Researcher: The target is the ATP synthase F1 complex delta/epsilon subunit N-terminal domain-containing protein from an unclassified Microgenomates group. Its sequence: MIDSKPLSVTILNSESLVATQMATSVTSYNHLGIFDILPRHENFISIIQKQIIIHGVDGKDTAYDINKGVLKVSDDKVDIYLETVTKTATY
The binder is a 74-residue minibinder, and this is the starting parent sequence: SKKEKALRILFIYLLFMLVEEMEKVGIHLNDKQIDELFKELSEIVEKNANTDNKEKIAEKVKELFEKFKKKVEQ

A model of the two together, with the target as the first chain:
């Protein structure tokens, strides 16, 4: 199988573009646990937590420790939006 | 710019609210619905960029949530 197109990964927070990178896969966590996004993944949107690991096309892994984010997958693009507000809530 | 940053802060905040509610009720969007959600949320943010009325913005996001809930049920 030669059809391994890379993923285009973009990570944003409220302040800036955190990362833009080509990846063979992305690993993160949601309420069901750890999961991987590979090329040709069906379209998907989820709240993510704990960590994002980008498995780069160069073979290097880049990890981001996060509190909460939204991950969107569409057409081999992985767009990740990070929450800048802490989990602390007041009434 | 400062305006673009403020819009991004508001967009991300509302996006989290919307997606968290959809996950709570088990709503799953298809490709077109995901694109539509992002487009419509961006429009709400842009149209309300100059307002300090958070209740008005929250009401518009509630209306958006109910719209997608109806579409998925159909």
């Amino acid at each position: 199988m030669i059809d391994s197109k890379p993923l285009s990964v973009t990570i944003l927070n409220s302040e800036s573009l955190v990362a833009t990178q080509m990846a063979t896969s992305v690993t993160s966590y949601n309420h069901l646990g750890i999961f991987d996004i590979l090329p040709r993944h069906e379209n998907f949107i989820s709240i993510i937590q704990k960590q994002i690991i980008i498995h780069g096309v160069d073979g290097k892994d880049t990890a981001y420790d996060i509190n909460k984010g939204v991950l969107k997958v569409s057409d081999d693009k992985v767009d990740i939006y990070l929450e800048t507000v802490t989990k602390t809530a007041t009434y | 710019s400062k305006k673009e940053k403020a819009l991004r802060i508001l967009f991300i905040y509302l996006l989290f609210m919307l997606v968290e509610e959809m996950e709570k009720v088990g709503i799953h969007l298809n490709d077109k619905q995901i694109d539509e959600l992002f487009k419509e949320l961006s429009e709400i943010v842009e149209k309300n960029a100059n307002t300090d009325n958070k209740e008005k913005i929250a009401e518009k996001v509630k209306e958006l949530f109910e719209k997608f809930k109806k579409k998925v049920e159909q």
Every structure and every change in binding discussed here is computed by a prediction model, not measured in a lab.

Researcher: Begin with F16I. Phe16 sits on the binder's helix 1 and lies against the target's Lys68, Gly69, Val70, Tyr81, Leu82 and Glu83. Is the F16I mutant a stronger or weaker binder than the parent sequence?

Modeller: Stronger, by a large predicted margin, so it becomes the new parent sequence. Ile16 still touches Lys68, Gly69, Val70 and Glu83 but gives up Tyr81 and Leu82. Nearby, the binder's Ile12 now reaches Tyr81 and Glu20 lies against Lys68, while Arg8 loses its contacts with Ser14. A smaller nonpolar side chain may let its neighbours settle better, though the contacts alone don't account for so large a gain.

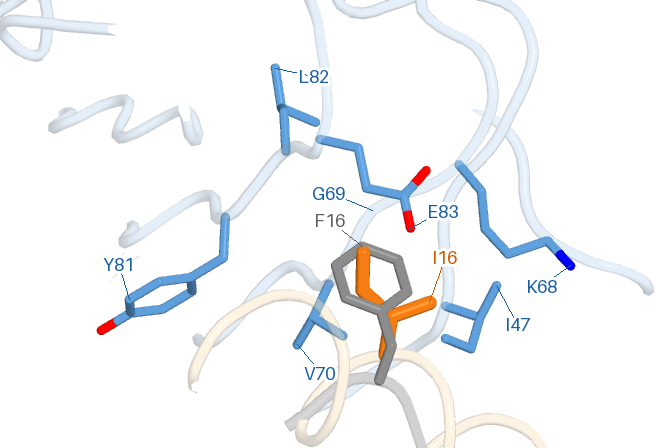
Close-up of F16I, with the old side chain in gray, the new one in orange and the target's Ile47, Lys68, Gly69, Val70, Tyr81, Leu82 and Glu83 in blue. Only one of the repeated predictions is pictured each time, with dashes for its possible hydrogen bonds; the text follows the consensus of the predictions, so the two can differ.

Researcher: Next, a double mutant, I12V with D31N. On helix 1, Ile12 touches the target's Leu12, Asn13 and Tyr81. On helix 2, Asp31 rests against Asn43. Gain, loss or no change from the pair?

Modeller: Loss, a plain one in the prediction, so the parent sequence stays. Val12 keeps only Tyr81, while Asn31 stays on Asn43 and hydrogen-bonds to it. Elsewhere, Lys5 loses its salt bridge with Glu15, and Arg8 loses Leu12 and a hydrogen bond to the backbone of Asn13. The shorter valine probably fills less of the nonpolar contact, but the edits come together, so the loss can't be pinned on either.

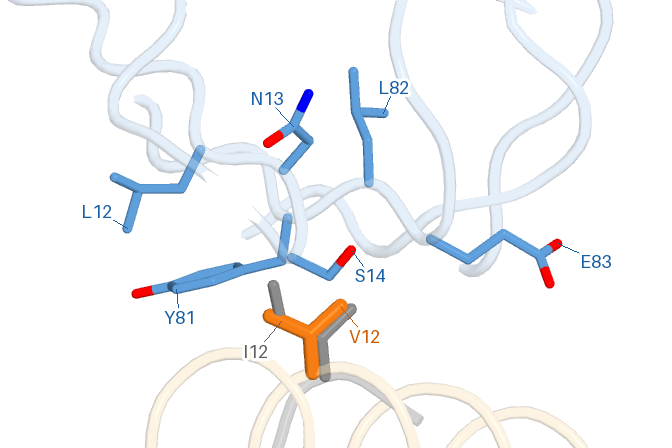
Close-up of I12V, showing the target's Leu12, Asn13, Ser14, Tyr81, Leu82 and Glu83.

Researcher: Consider D35E. Asp35 is on helix 2 and makes no steady contact with the target in the parent sequence. Is D35E likely to strengthen binding?

Modeller: No, it is probably neutral, and the parent sequence is unchanged. Glu35 finds no steady partner on the target either. Arg8 gains a hydrogen bond to the backbone of Ser14, and Lys5 no longer lies against Glu15. The edit keeps the negative charge and only lengthens the side chain, which likely explains why so little happens.

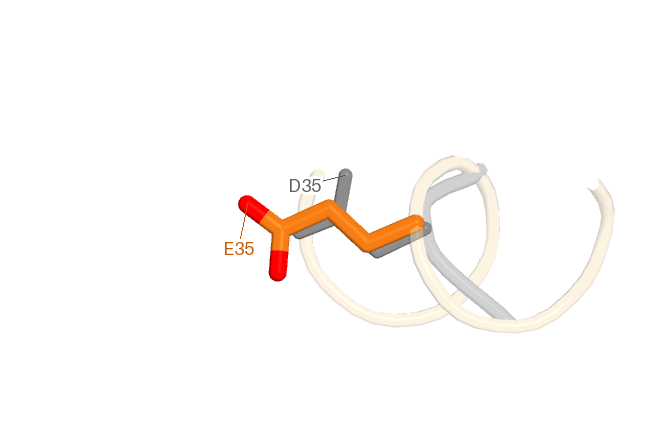
Close-up of D35E, where no target residue is near enough to be drawn.

Researcher: Now K3R, near the start of helix 1. Lys3 has no steady contact with the target. Say what the edit does to the interaction.

Modeller: Nothing notable; the interaction is predicted to hold, and the parent sequence remains. Arg3 also stays clear of the target. One positive side chain replaces another away from the interface, so a flat result is what the chemistry would suggest.

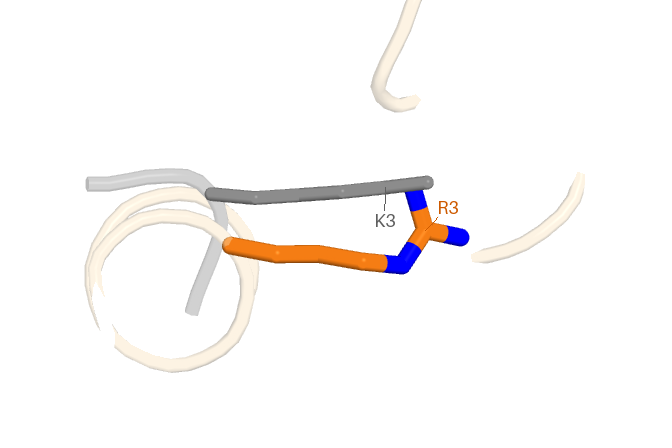
Close-up of K3R, where no target residue is near enough to be drawn.

Researcher: Another double mutant: R8F with L15W, both on helix 1. Arg8 lies on Leu12 and hydrogen-bonds to the backbone of Asn13, both on the target. Leu15 sits against Val70 and Tyr81. Would you keep this mutant or drop it?

Modeller: Drop it; predicted binding suffers badly, and the parent sequence stands. The model can't place either Phe8 or Trp15 reliably, so there are no new contacts worth reading. Phe8 lacks the charge and hydrogen-bonding ability of arginine, and Trp15 is much bulkier than leucine. Either could be the cause, and this mutant doesn't separate them.

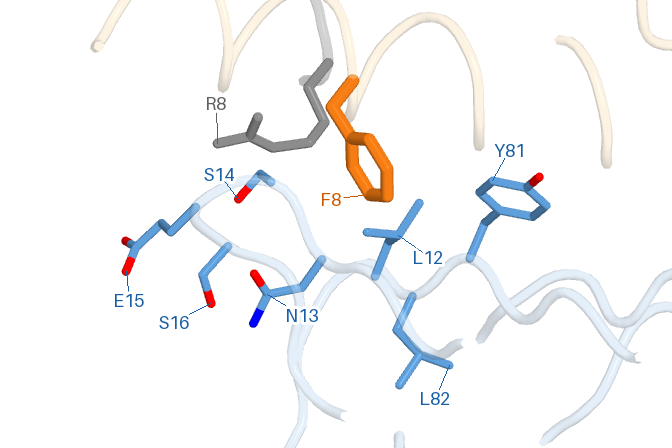
Close-up of R8F, showing the target's Leu12, Asn13, Ser14, Glu15, Ser16, Tyr81 and Leu82.

Researcher: Then F11A. Phe11, on helix 1, has one target partner, Tyr81. Is binding to the target worse or better with F11A?

Modeller: Worse, and by a wide margin in the prediction, so the edit isn't carried forward. Ala11 has no steady contact, and the whole binder shifts on the target. Lys5 loses both its packing and its salt bridge with Glu15. Arg8 leaves Leu12 for Tyr81, Ile12 moves onto Val70, and Glu20 comes close to Glu83, which carries the same charge. The likely reason is the loss of a large aromatic side chain that was resting on another aromatic.

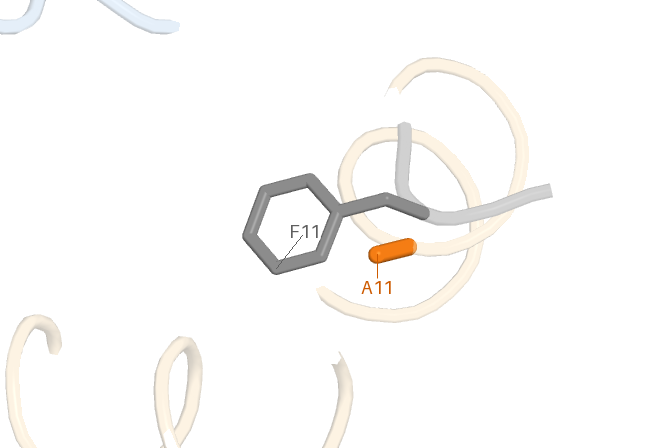
Close-up of F11A, with the old binder laid onto the new pose and no target residue near enough to be drawn.

Researcher: Over to helix 3 for K71E. Lys71 has no steady contact with the target. Is the K71E mutant a stronger or weaker binder than the parent sequence, which still carries Ile16?

Modeller: Stronger, and plainly so in the prediction; K71E joins the parent sequence. Glu71 itself makes no steady target contact. Arg8 gains a hydrogen bond to the backbone of Ser14, and Val19 now touches Ser46. Those are small changes at a distance from a reversed charge, and they don't really explain the gain.

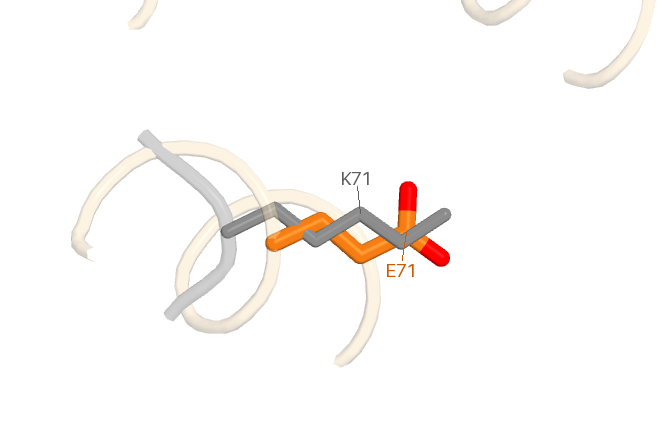
Close-up of K71E, where no target residue is near enough to be drawn.

Researcher: Back to helix 2, with D31S alone. Asp31 both packs against the target's Asn43 and hydrogen-bonds to it. Gain, loss or no change from D31S?

Modeller: No change is predicted, and the parent sequence stays as it is. Ser31 keeps the hydrogen bond to Asn43 but not the packing. Val19 and Glu23 both lose their packing against Ser46. A small polar residue can evidently still satisfy Asn43 in the model, so the negative charge is probably not essential here.

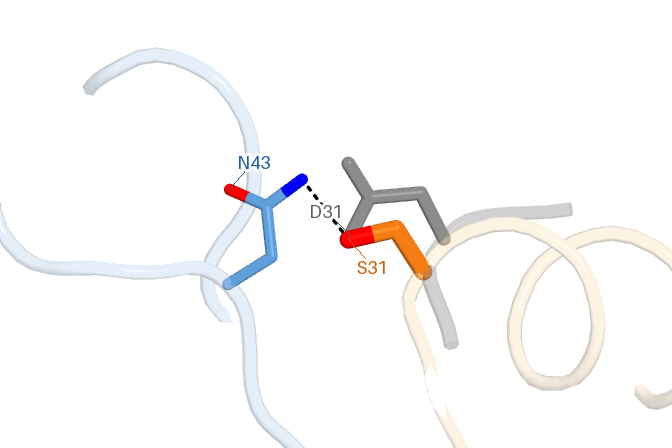
Close-up of D31S, showing the target's Asn43.

Researcher: Try R8H together with E23Y, both on helix 1. Arg8 now touches the target's Leu12 and hydrogen-bonds to the backbone of Ser14. Glu23 lies against Ser46 and Ile47, with hydrogen bonds to Ser46 and to the backbone of Ile47. Is this pair likely to strengthen binding?

Modeller: No, it probably weakens it, and severely; the parent sequence holds. His8 makes only faint contact with Leu12 and Ser14. Tyr23 turns up against His31 instead, giving up Ser46 and Ile47. Lys5 also loses its salt bridge with Glu15, and Val19 loses Ile45 and Ser46. Losing glutamate's hydrogen bonds is a likely part of the damage, but the share due to each edit is unknown.

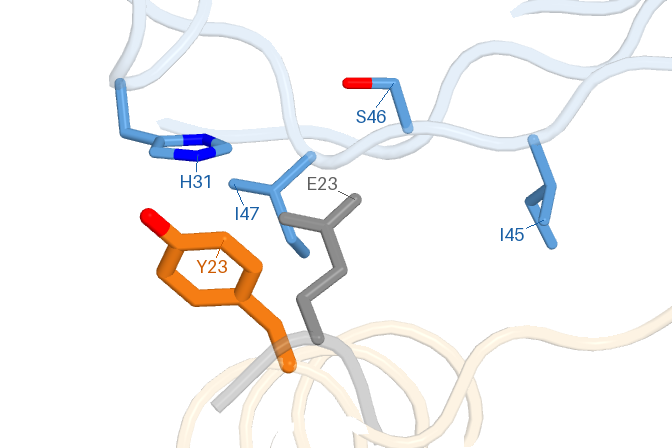
Close-up of E23Y, showing the target's His31, Ile45, Ser46 and Ile47.

Researcher: V19D next. Val19, in the middle of the helix 1 contact surface, touches the target's Ile45, Ser46, Ile47 and Val70. Say what V19D does to the interaction.

Modeller: It loosens the interaction, with a large predicted loss, so the parent sequence is kept. Asp19 can't be placed with any confidence, which leaves no reliable new contacts to describe. The probable reason is simple: a negative charge replaces a nonpolar side chain among Ile45, Ile47 and Val70, none of which can pair with it.

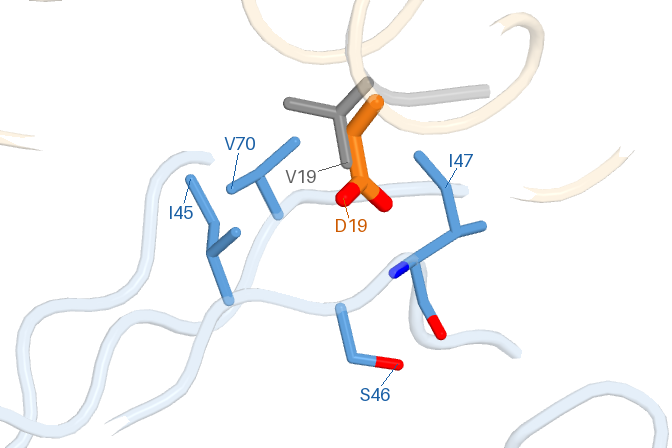
Close-up of V19D, laid onto the earlier design's pose, with the target's Ile45, Ser46, Ile47 and Val70.

Researcher: And L15H, on the same helix? Leu15 sits against the target's Val70 and Tyr81. Would you keep the mutant or drop it?

Modeller: Drop it; predicted binding falls sharply, and the parent sequence is unchanged. His15 has no dependable placement, so its contacts can't be read. Histidine is more polar than leucine, and that probably suits Val70 and its surroundings poorly. Here the edit is alone, so position 15 clearly matters to the model.

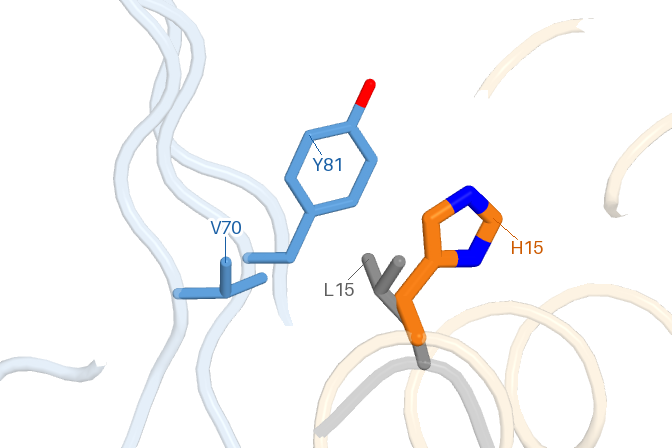
Close-up of L15H, showing the target's Val70 and Tyr81.

Researcher: Here is a pair split across two helices, I9A and F38M. Ile9, on helix 1, touches Ser14 of the target. Phe38, on helix 2, lies against Ile45, Lys72 and Tyr81. Is binding to the target worse or better with both edits?

Modeller: Better, a plain predicted gain, and both edits enter the parent sequence. Ala9 has only a light touch on Ser14, and Met38 keeps Lys72 and Tyr81 while letting go of Ile45. On contacts alone this looks like a small loss, so they don't explain the improvement. Methionine is at least still nonpolar, which fits its neighbours. Which edit helps, or whether both do, stays open.

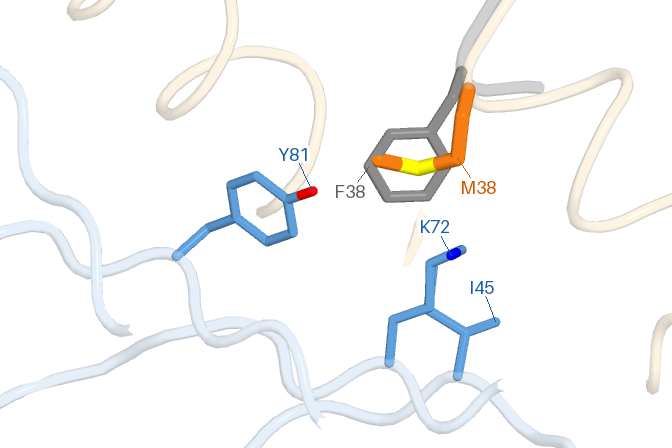
Close-up of F38M, showing the target's Ile45, Lys72 and Tyr81.

Researcher: Position 31 again, now D31G with K62N. Asp31 on helix 2 packs against Asn43 of the target and hydrogen-bonds to it. Lys62 on helix 3 has no steady target contact. Is this mutant a stronger or weaker binder than the parent sequence?

Modeller: Neither; it is predicted to be about on par, and the parent sequence stays. Gly31 has no side chain to offer and just grazes Asn43, and Asn62 remains off the target. Unless the two edits offset each other, the contact with Asn43 seems to add little to predicted binding.

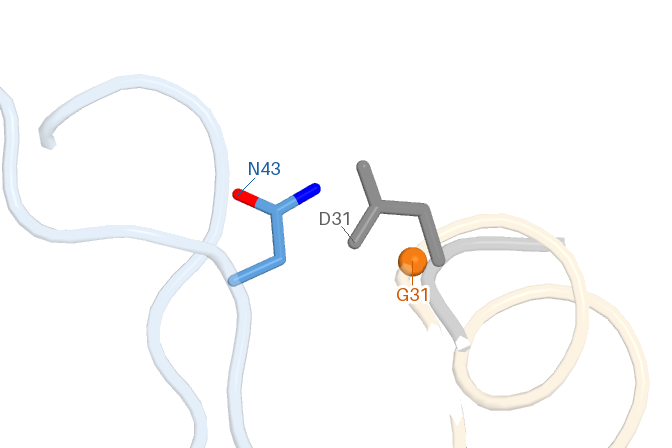
Close-up of D31G, showing the target's Asn43.

Researcher: E63Q, then, also on helix 3. Glu63 makes no steady contact with the target. Gain, loss or no change?

Modeller: No change in the prediction, and the parent sequence carries on. Gln63 doesn't meet the target either. The edit removes a negative charge but keeps a polar side chain of similar size, away from the interface, so a neutral result is unsurprising.

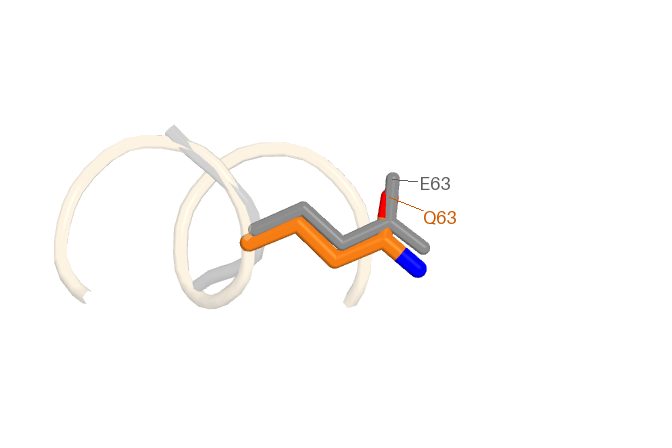
Close-up of E63Q, where no target residue is near enough to be drawn.

Researcher: Further along helix 3 there is F68I. Phe68 has no steady target contact. Is F68I likely to strengthen binding?

Modeller: No, it's probably neutral, and the edit isn't adopted. Ile68 also has no steady contact with the target. One nonpolar side chain gives way to a smaller one outside the interface, and the model registers no real difference.

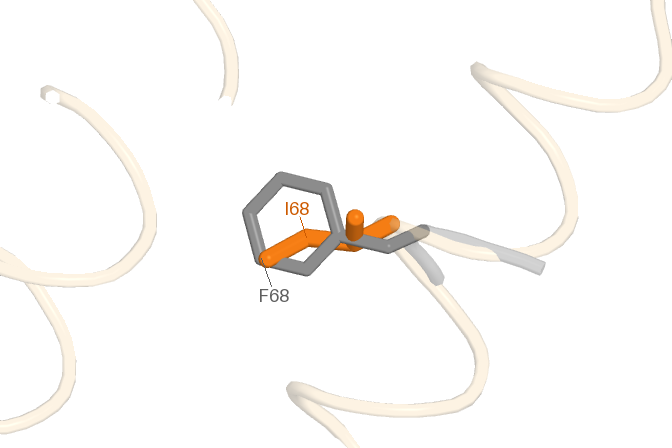
Close-up of F68I, where no target residue is near enough to be drawn.

Researcher: Consider K5N with E23R, both on helix 1. Lys5 packs on the target's Glu15 and forms a salt bridge with it. Glu23 touches Ile47 and hydrogen-bonds to Ser46 and to the backbone of Ile47. Say what this pair does to the interaction.

Modeller: It loosens it; the predicted loss is plain, and the parent sequence remains. Asn5 only brushes Ser14 and Glu15, and Arg23 swings to His31, leaving Ser46 and Ile47. Arg8 also loses Leu12, and Glu20 no longer packs on Lys68. Asparagine has no charge to pair with Glu15, which probably contributes, but the two edits can't be told apart.

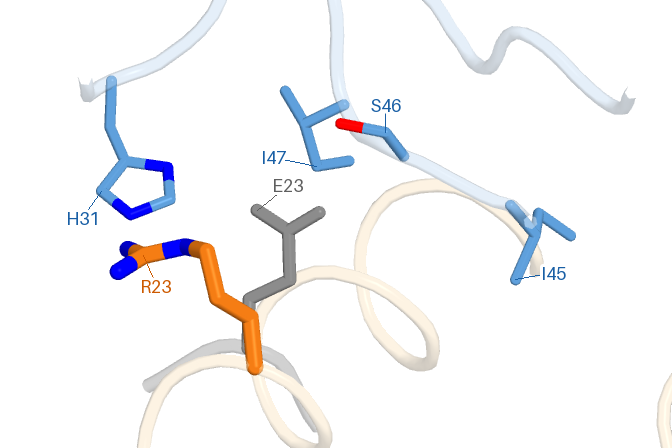
Close-up of E23R, showing the target's His31, Ile45, Ser46 and Ile47.

Researcher: What about D35E again, now that the parent sequence has changed? Asp35, on helix 2, makes only slight contact with the target's Lys72. Would you keep the mutant or drop it?

Modeller: Either way; predicted binding doesn't shift, so the parent sequence is left alone. Glu35 does form a salt bridge with Lys72, perhaps because its side chain is longer. The model gives that extra charge pairing no visible reward.

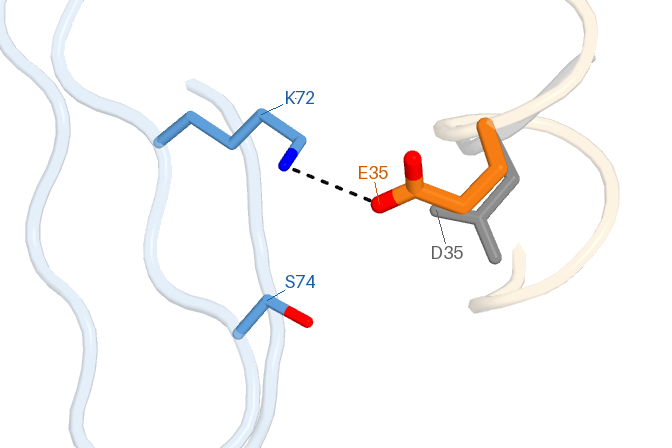
Close-up of D35E in the later parent sequence, showing the target's Lys72 and Ser74.

Researcher: So which sequence is the overall best?

Modeller: The parent sequence that carries F16I, K71E, I9A and F38M. It is predicted to bind far better than the starting design, and its modelled interface is confident. Whether it binds in reality is unknown. The sequence: SKKEKALRALFIYLLIMLVEEMEKVGIHLNDKQIDELMKELSEIVEKNANTDNKEKIAEKVKELFEKFKKEVEQ

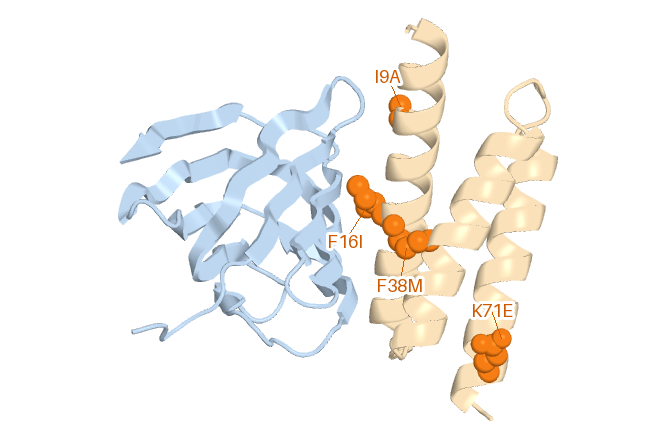
The whole final complex, with the target in pale blue, the binder in pale orange and the side chains that differ from the start as orange spheres.

Researcher: What does this target want from a binder?

Modeller: The predictions favor a helix 1 that presents a nonpolar face to the target's Ile45, Ile47, Val70 and Tyr81. Leu15 and Val19 are central: histidine at 15 and aspartate at 19 each cost a great deal on their own. Phe11 should stay large and aromatic against Tyr81, since alanine there is also very costly. Bigger isn't always better, though, because isoleucine beats phenylalanine at position 16.

Researcher: And the polar positions?

Modeller: Glu23 appears worth keeping for its hydrogen bonds to Ser46 and the backbone of Ile47. Both replacements, tyrosine and arginine, turn towards His31 and come with losses, but each arrives with a second edit. Arg8 and Lys5 carry the same doubt: they hold the Ser14 and Glu15 end of the site, and were changed only in pairs that lost. Ile12 is similar, as valine did worse only alongside D31N.

Researcher: Where is there freedom?

Modeller: Mostly on helix 2 and helix 3. Position 31 tolerates serine, and apparently glycine, while position 35 accepts either acidic residue. Methionine at 38 is compatible with a gain, though I9A came with it. On helix 3, edits at 63 and 68 are neutral, yet K71E helps without touching the target, so residues off the interface still deserve testing. Above all, avoid putting charged or strongly polar side chains into the nonpolar centre, and don't count contacts as a substitute for the predicted outcome.